Scientist: How does a nanobody grip a mostly helical surface where a few greasy side chains lie among arginines and other polar residues? That is the problem at this site on the bacterial restriction-modification system control element Bcll.

The target is: MTDYKVVLKKIGLNFRVERTKKSLSQEKFAELANVHTNYIGKVERGEQNLTVRKIVELTNALDISVDSIFDINLN

The starting nanobody is: QVQLQESGGGLVQPGGSLRLSCAASGFTDDDNFDYWVRQAPEKGLEWVSTISYRGNRAYYKDSVKGRFTVSRDNAKNTLYLQMNSLKPEDAAQYYCAREYYDPETNFYYIYRGQGTQVTVSS

In silico complex, binder last:
């Protein structure tokens, strides 16, 4: 049985990995995505419930595929 | 006082191996996000590898997959990068970096060591 909180934490980790691969601070990622820096922090810690629209906006801001964020192992 | 100190660099022939270490002091282990970057002369910083906090997942730049292994010994508070099958393009100053989230301030702090040199030549 899949717990959505676990999924959010793994997606958040993947965002953090992708951001640091691009040498971006959270502030710079937030600027690119037109959101507050605190929002990026919540996303990367898995503390923000994300809509599909927001996932697409964030992945576009990083110039990565949505598939990259959903590359998770659920056990 | 927080500190990161790299070691283990040196001169190696193509195809050789090196193991880099990054000793951390003054940090808490639970909140750390560790990675390796490298910089060749007159080039920008290039991401090499990331290990998630607590060491559960490792990520690699495509060009080093299968040759490099990142790991963490939490008891020694030490990050490692095992580098095998080294190529001339791997020559660089290697830095370990740690991004720490402080829940009291809601800020992310980045710390980087002074680096260790890896030279790959005949």
């Amino acid at each position: 049985m899949t717990d959505y909180k676990v999924v959010l934490k793994k997606i958040g980790l993947n965002f953090r990995v992708e951001r640091t691969k691009k040498s971006l601070s959270q502030e710079k990622f937030a600027e690119l995505a037109n959101v507050h820096t605190n929002y990026i922090g919540k996303v990367e810690r898995g503390e923000q419930n994300l809509t599909v629209r927001k996932i697409v906006e964030l992945t576009n801001a990083l110039d990565i595929s949505v598939d990259s964020i959903f590359d998770i192992n659920l056990n | 006082q927080v500190q990161l100190q790299e070691s283990g660099g040196g001169l190696v022939q193509p195809g050789g191996s090196l193991r880099l270490s990054c000793a951390a002091s003054g940090f808490t282990d639970d909140d750390n996000f560790d990675y390796w970057v490298r910089q060749a002369p007159e080039k920008g910083l290039e991401w090499v590898s990331t290990i998630s906090y607590r060491g559960n997942r490792a990520y690699y730049k495509d060009s080093v997959k299968g040759r490099f292994t990142v790991s963490r010994d939490n008891a020694k508070n030490t990050l490692y990068l095992q580098m095998n099958s080294l190529k001339p393009e791997d020559a660089a100053q290697y830095y370990c970096a740690r991004e720490y989230y402080d829940p009291e301030t809601n800020f992310y702090y980045i710390y980087r060591g002074q680096g260790t040199q890896v030279t790959v030549s005949s």

Colleague: It has to cover nonpolar surface while leaving charged groups with water or a partner. Every structure and binding outcome here is computed, and none is measured. Numbering runs sequentially along each chain, not by an antibody scheme. Each trial makes one swap in the best binder so far, the parent. The starting design has no reliable bound pose.

Scientist: Should I expect Y108->W in CDR3 to boost binding?

Colleague: No, expect a decline. Neither tyrosine nor the larger tryptophan gives a dependable pose, so contacts cannot explain it. The starting design stays the parent.

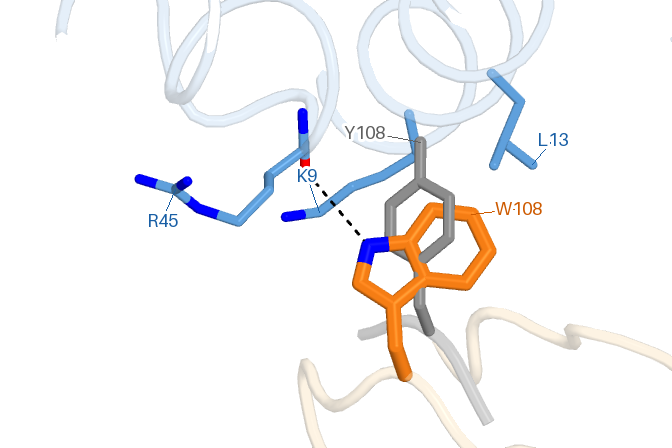
Y108->W near target K9, L13 and R45, with the old binder laid onto the new pose, the old side chain gray, the new orange and target residues blue. These views use one predicted model apiece and draw its polar contacts as dashes; the description keeps to bonds found in a majority of the models.

Scientist: Indicate whether R54->E in CDR2 raises, lowers, or preserves binding.

Colleague: It raises predicted binding, and this becomes the parent. A credible pose now appears, although E54 makes no consistent contact with the target. Trading positive charge for negative may suit an arginine-rich site, but that is only an inference.

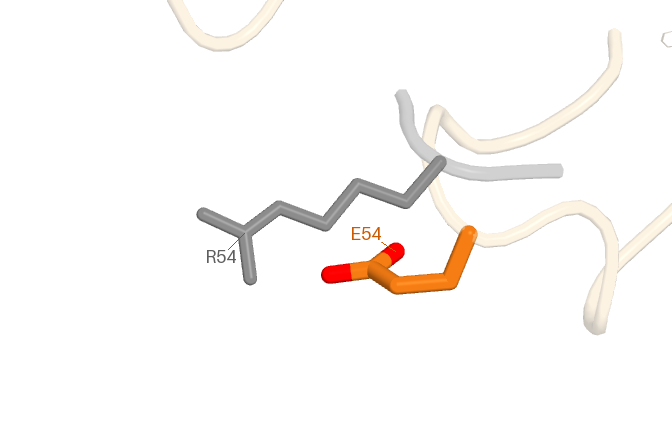
R54->E, with no target residue close enough to draw.

Scientist: Tell me plainly whether Y35->K in CDR1 helps or harms binding.

Colleague: It harms predicted binding badly. Y35 rests against target T20, and with lysine the pose becomes uncertain. A flexible, charged chain is probably a poor substitute for the ring.

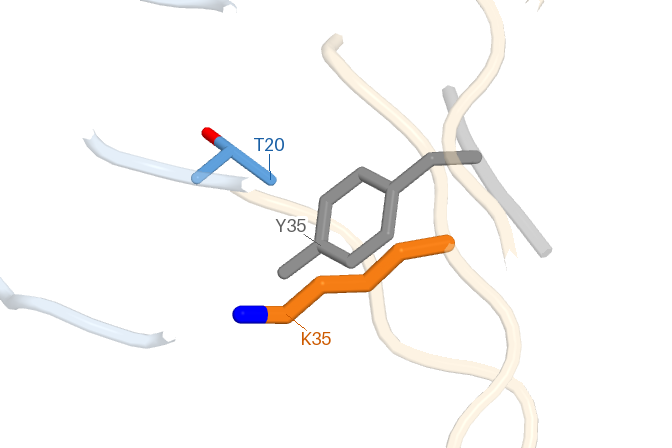
Y35->K beside target T20.

Scientist: Is the Y35->F variant predicted to bind more strongly?

Colleague: No, it is predicted to bind far more weakly. Phenylalanine keeps the ring that meets target T20, yet no clear pose survives. The missing hydroxyl seems to matter, though the contacts do not show why.

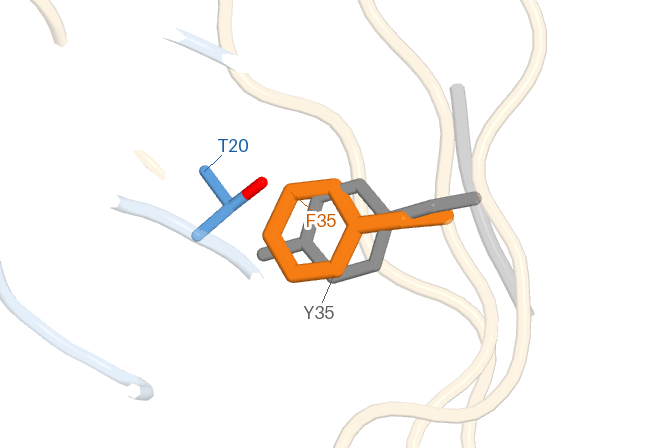
Y35->F beside target T20.

Scientist: Should I expect a boost from N106->G in CDR3?

Colleague: No, expect little change. Neither residue touches the target steadily. Binder Y108 gains a hydrogen bond to the backbone of target G41, without net benefit, so the parent keeps N106.

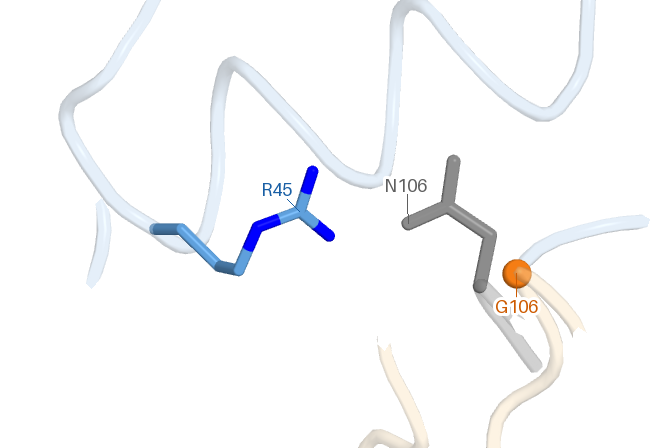
N106->G near target R45.

Scientist: Does R57->K in CDR2 raise, lower, or preserve binding?

Colleague: It lowers it in the prediction. R57 hydrogen-bonds to the backbone of target D71, while lysine leaves the binder without a settled pose. Positive charge alone seems insufficient; arginine's reach and flat hydrogen-bonding head may count.

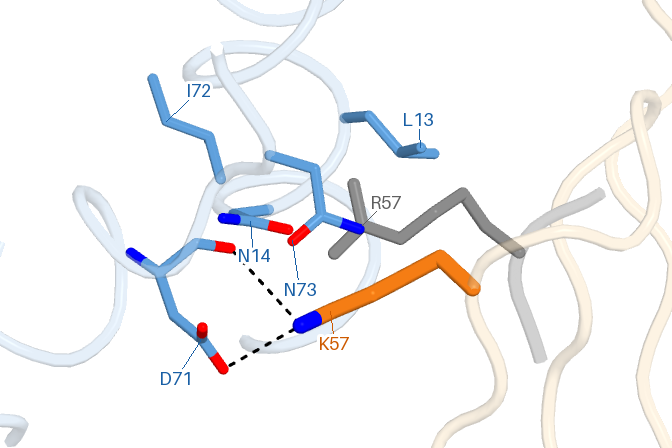
R57->K near target L13, N14, D71 and I72.

Scientist: Plainly, does Y59->H in CDR2 help or harm?

Colleague: It harms modelled binding. Y59 lies against target L13 and V17 and hydrogen-bonds to target N14. With histidine the placement is doubtful, perhaps because the smaller, more polar ring cannot do both jobs.

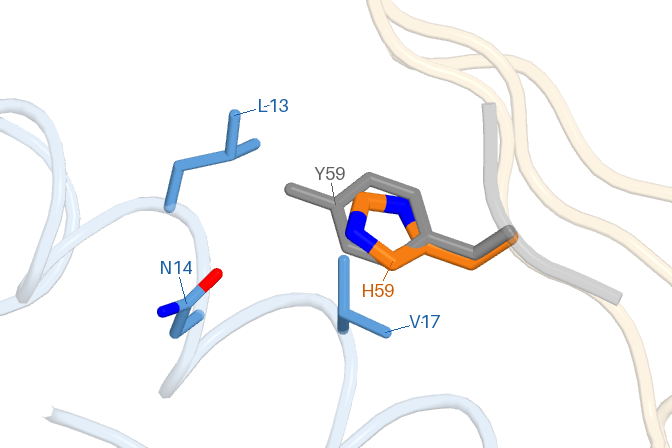
Y59->H beside target L13, N14 and V17.

Scientist: Is the R57->E variant predicted to bind more strongly?

Colleague: No, the prediction is weaker binding, with no trustworthy pose. Glutamate's side chain cannot donate arginine's hydrogen bond to the target D71 backbone, and that aspartate may also repel it.

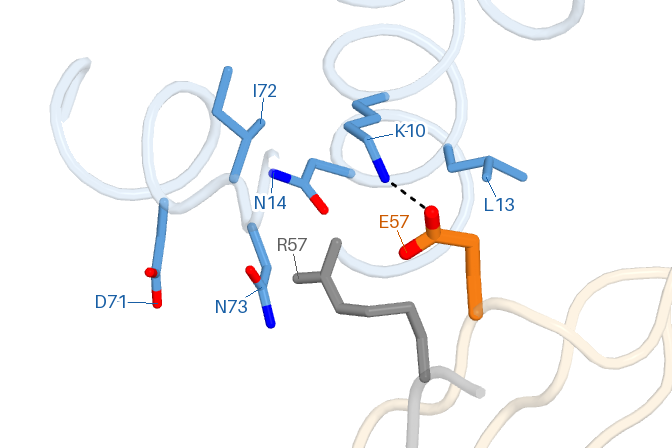
R57->E near target K10, L13, N14 and D71.

Scientist: Should I expect F33->Q in CDR1 to boost binding?

Colleague: No, expect a steep decline. F33 covers target L13, R16, V17 and T20, and glutamine yields no convincing pose. A polar amide probably suits this largely nonpolar helix face poorly.

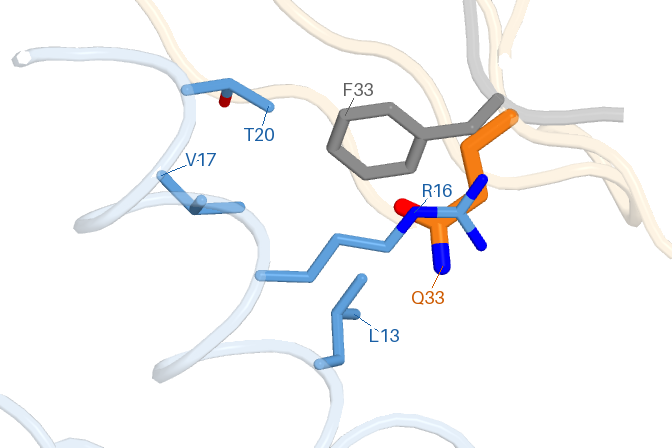
F33->Q beside target L13, R16, V17 and T20.

Scientist: Indicate whether Y35->H raises, lowers, or preserves binding.

Colleague: It lowers predicted binding sharply. Tyrosine's contact with target T20 gives way to an unresolved pose. A smaller ring, even one able to hydrogen-bond, apparently cannot stand in.

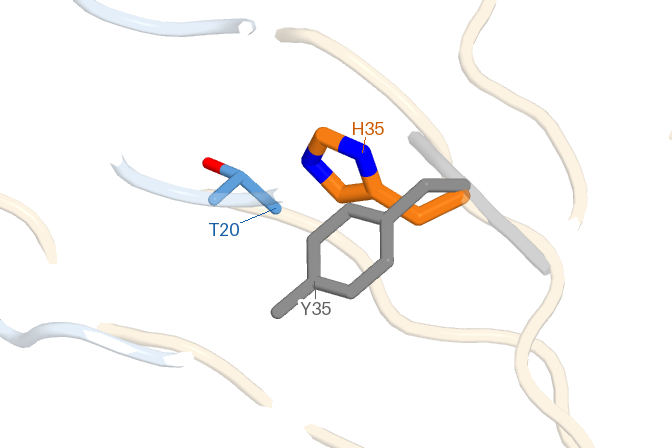
Y35->H beside target T20, with the variant laid onto the parent's pose.

Scientist: Tell me plainly whether F33->L helps or harms.

Colleague: It helps predicted binding and is carried forward. Leucine still touches target R16 and V17 but gives up L13 and T20. Elsewhere, binder R57 gains a salt bridge with target D71, and binder Y108 loses contact with target G41. A smaller hydrophobic side chain may let the binder seat better, even while touching less.

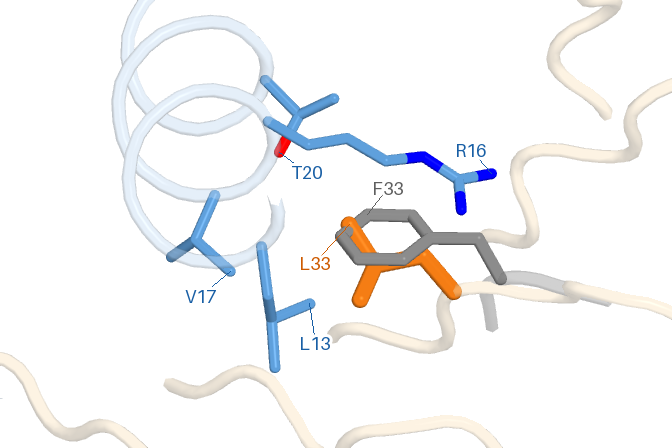
F33->L beside target L13, R16, V17 and T20.

Scientist: Is the F107->L variant, in CDR3, predicted to bind more strongly?

Colleague: Yes, far more strongly in the model, making it the new parent. F107 only grazes target E27, whereas leucine nestles against target Q26 and T37. Binder E99 gains packing against target R16 and T20, and binder N106 a backbone hydrogen bond to target R45. In exchange, binder T50 leaves target V17, and binder R57 and Y59 leave target L13. The branched side chain plausibly lets CDR3 settle closer, outweighing those losses.

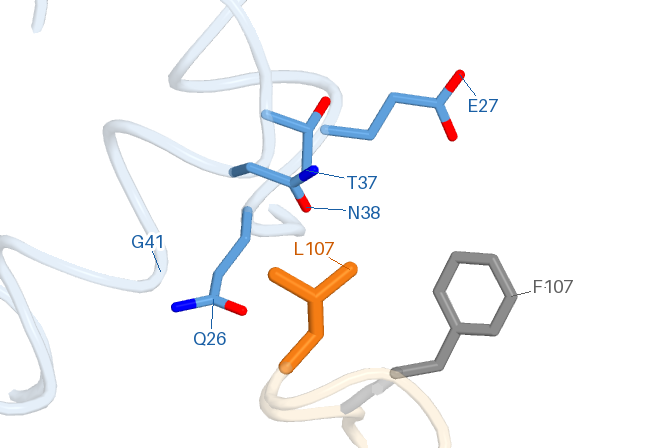
F107->L among target Q26, E27, T37, N38 and G41.

Scientist: Should I expect I110->F in CDR3 to boost binding?

Colleague: No, expect a large decline. I110 just brushes target R19, T20 and L24. Phenylalanine presses against target T20, while binder E99 loses its packing on target R16 and T20, suggesting that the ring crowds it out. E99 does escape the like charge of target E44, and binder T50, R57 and Y59 pick up contacts with target V17, L13 and N14 respectively, but these apparently cannot compensate.

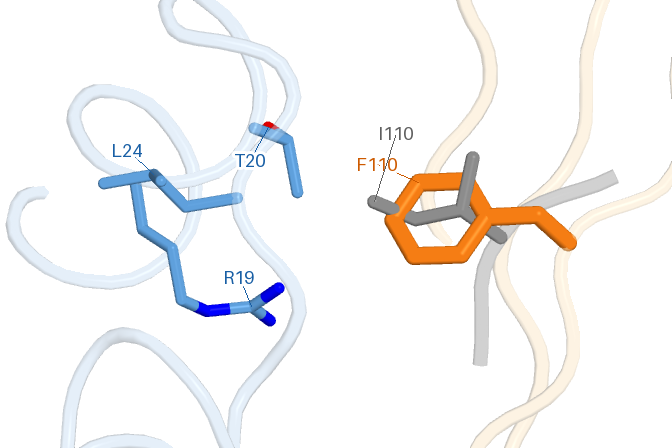
I110->F beside target R19, T20 and L24.

Scientist: Does L33->Q raise, lower, or preserve binding?

Colleague: It lowers computed binding greatly. Leucine sits against target R16 and V17, and with glutamine the pose is again unreliable. Since the two are similar in size, polarity is the likely problem.

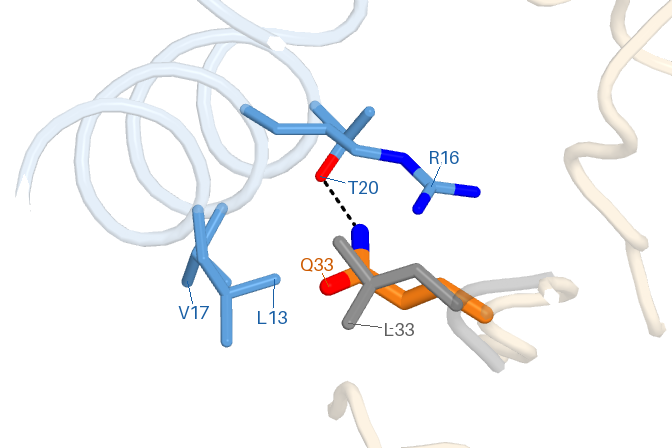
L33->Q beside target L13, R16, V17 and T20.

Scientist: Plainly, does Y108->D help or harm?

Colleague: It harms predicted binding severely. Y108 lies against target R16, Q26 and R45, with a backbone hydrogen bond to Q26. Aspartate gives no dependable pose. Nearby arginines might seem to invite an acid, but they also offer flat surfaces for a ring, and a short carboxylate probably cannot replace that packing.

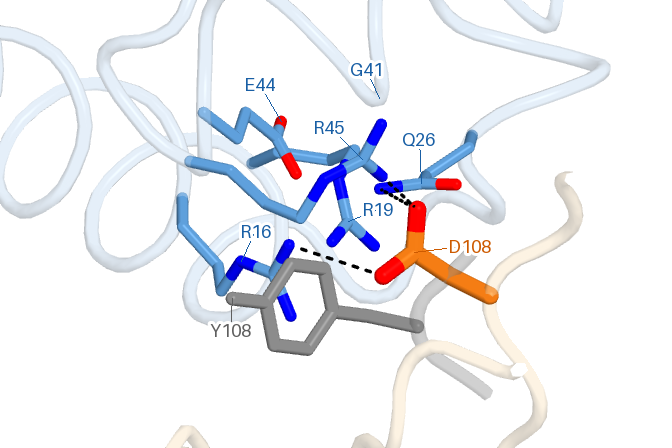
Y108->D among target R16, R19, Q26, E44 and R45.

Scientist: Is the Y35->R variant predicted to bind more strongly?

Colleague: No, it is predicted to bind much more weakly. Arginine keeps tyrosine's contact with target T20 and adds a hydrogen bond to its backbone, while binder Y59 gains one to target N14. However, binder E99 moves off target T20 and away from E44, and binder N106 loses its bond to target R45. The local gain may come at the cost of CDR3's fit.

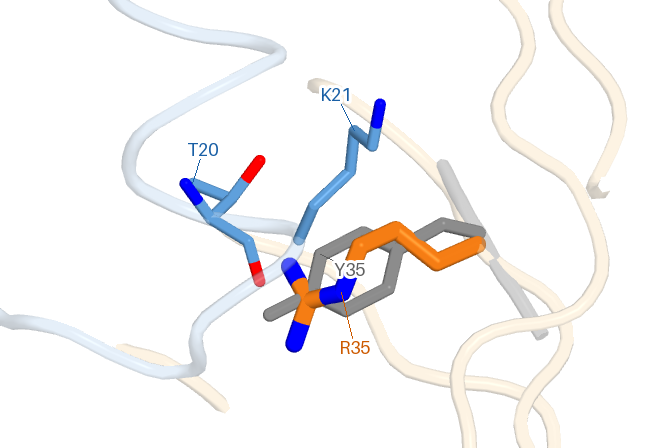
Y35->R beside target T20 and K21.

Scientist: Should I expect L33->I to boost binding?

Colleague: No, expect about the same. Isoleucine keeps target R16 and trades V17 for L13, while binder T50 picks up target V17. Either branched hydrophobic residue seems acceptable, and the parent keeps L33.

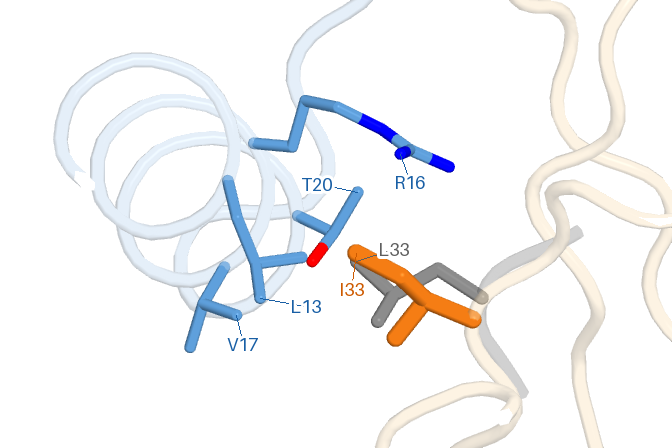
L33->I beside target L13, R16, V17 and T20.

Scientist: Which design comes out best overall?

Colleague: The one carrying R54->E, F33->L and F107->L. It is predicted to bind far better than the start, with a confidently modelled interface.

Its sequence is: QVQLQESGGGLVQPGGSLRLSCAASGFTDDDNLDYWVRQAPEKGLEWVSTISYEGNRAYYKDSVKGRFTVSRDNAKNTLYLQMNSLKPEDAAQYYCAREYYDPETNLYYIYRGQGTQVTVSS

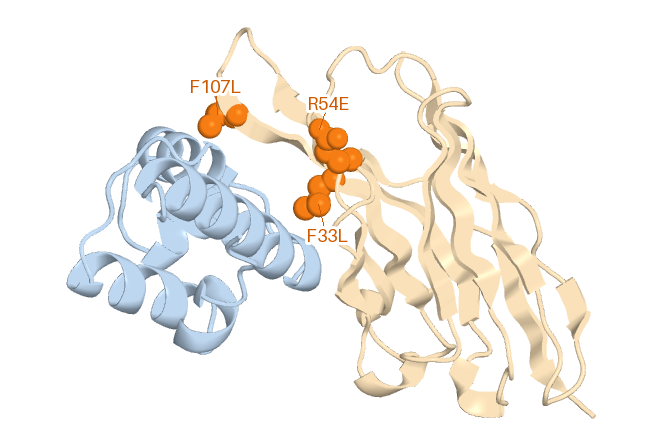
The whole final complex, with the target pale blue, the binder pale orange and side chains that differ from the start as orange spheres.

Scientist: So what does this target want from a binder?

Colleague: The predictions favor compact hydrophobic side chains at two binder positions: leucine or isoleucine at 33, against the helix bearing target R16 and V17, and leucine at 107, against target Q26 and T37. They favor keeping tyrosine at 35 on target T20, at 59 on target V17, and at 108 among target R16, Q26 and R45. Arginine is preferred at 57, reaching the target D71 backbone, and glutamate over arginine at 54, despite no steady contact.

The modelled interface also has salt bridges from binder D31 to target R16 and from binder E99 to target R16 and R19, with binder W47 against target K21 and binder Y101 against target R45. No swap tests those positions.

The predictions argue against glutamine at 33, a bulky ring at 110, aspartate at 108, and even conservative-looking replacements for binder Y35 or R57. They favor preserving the fit of CDR3 over adding a local contact that disturbs it.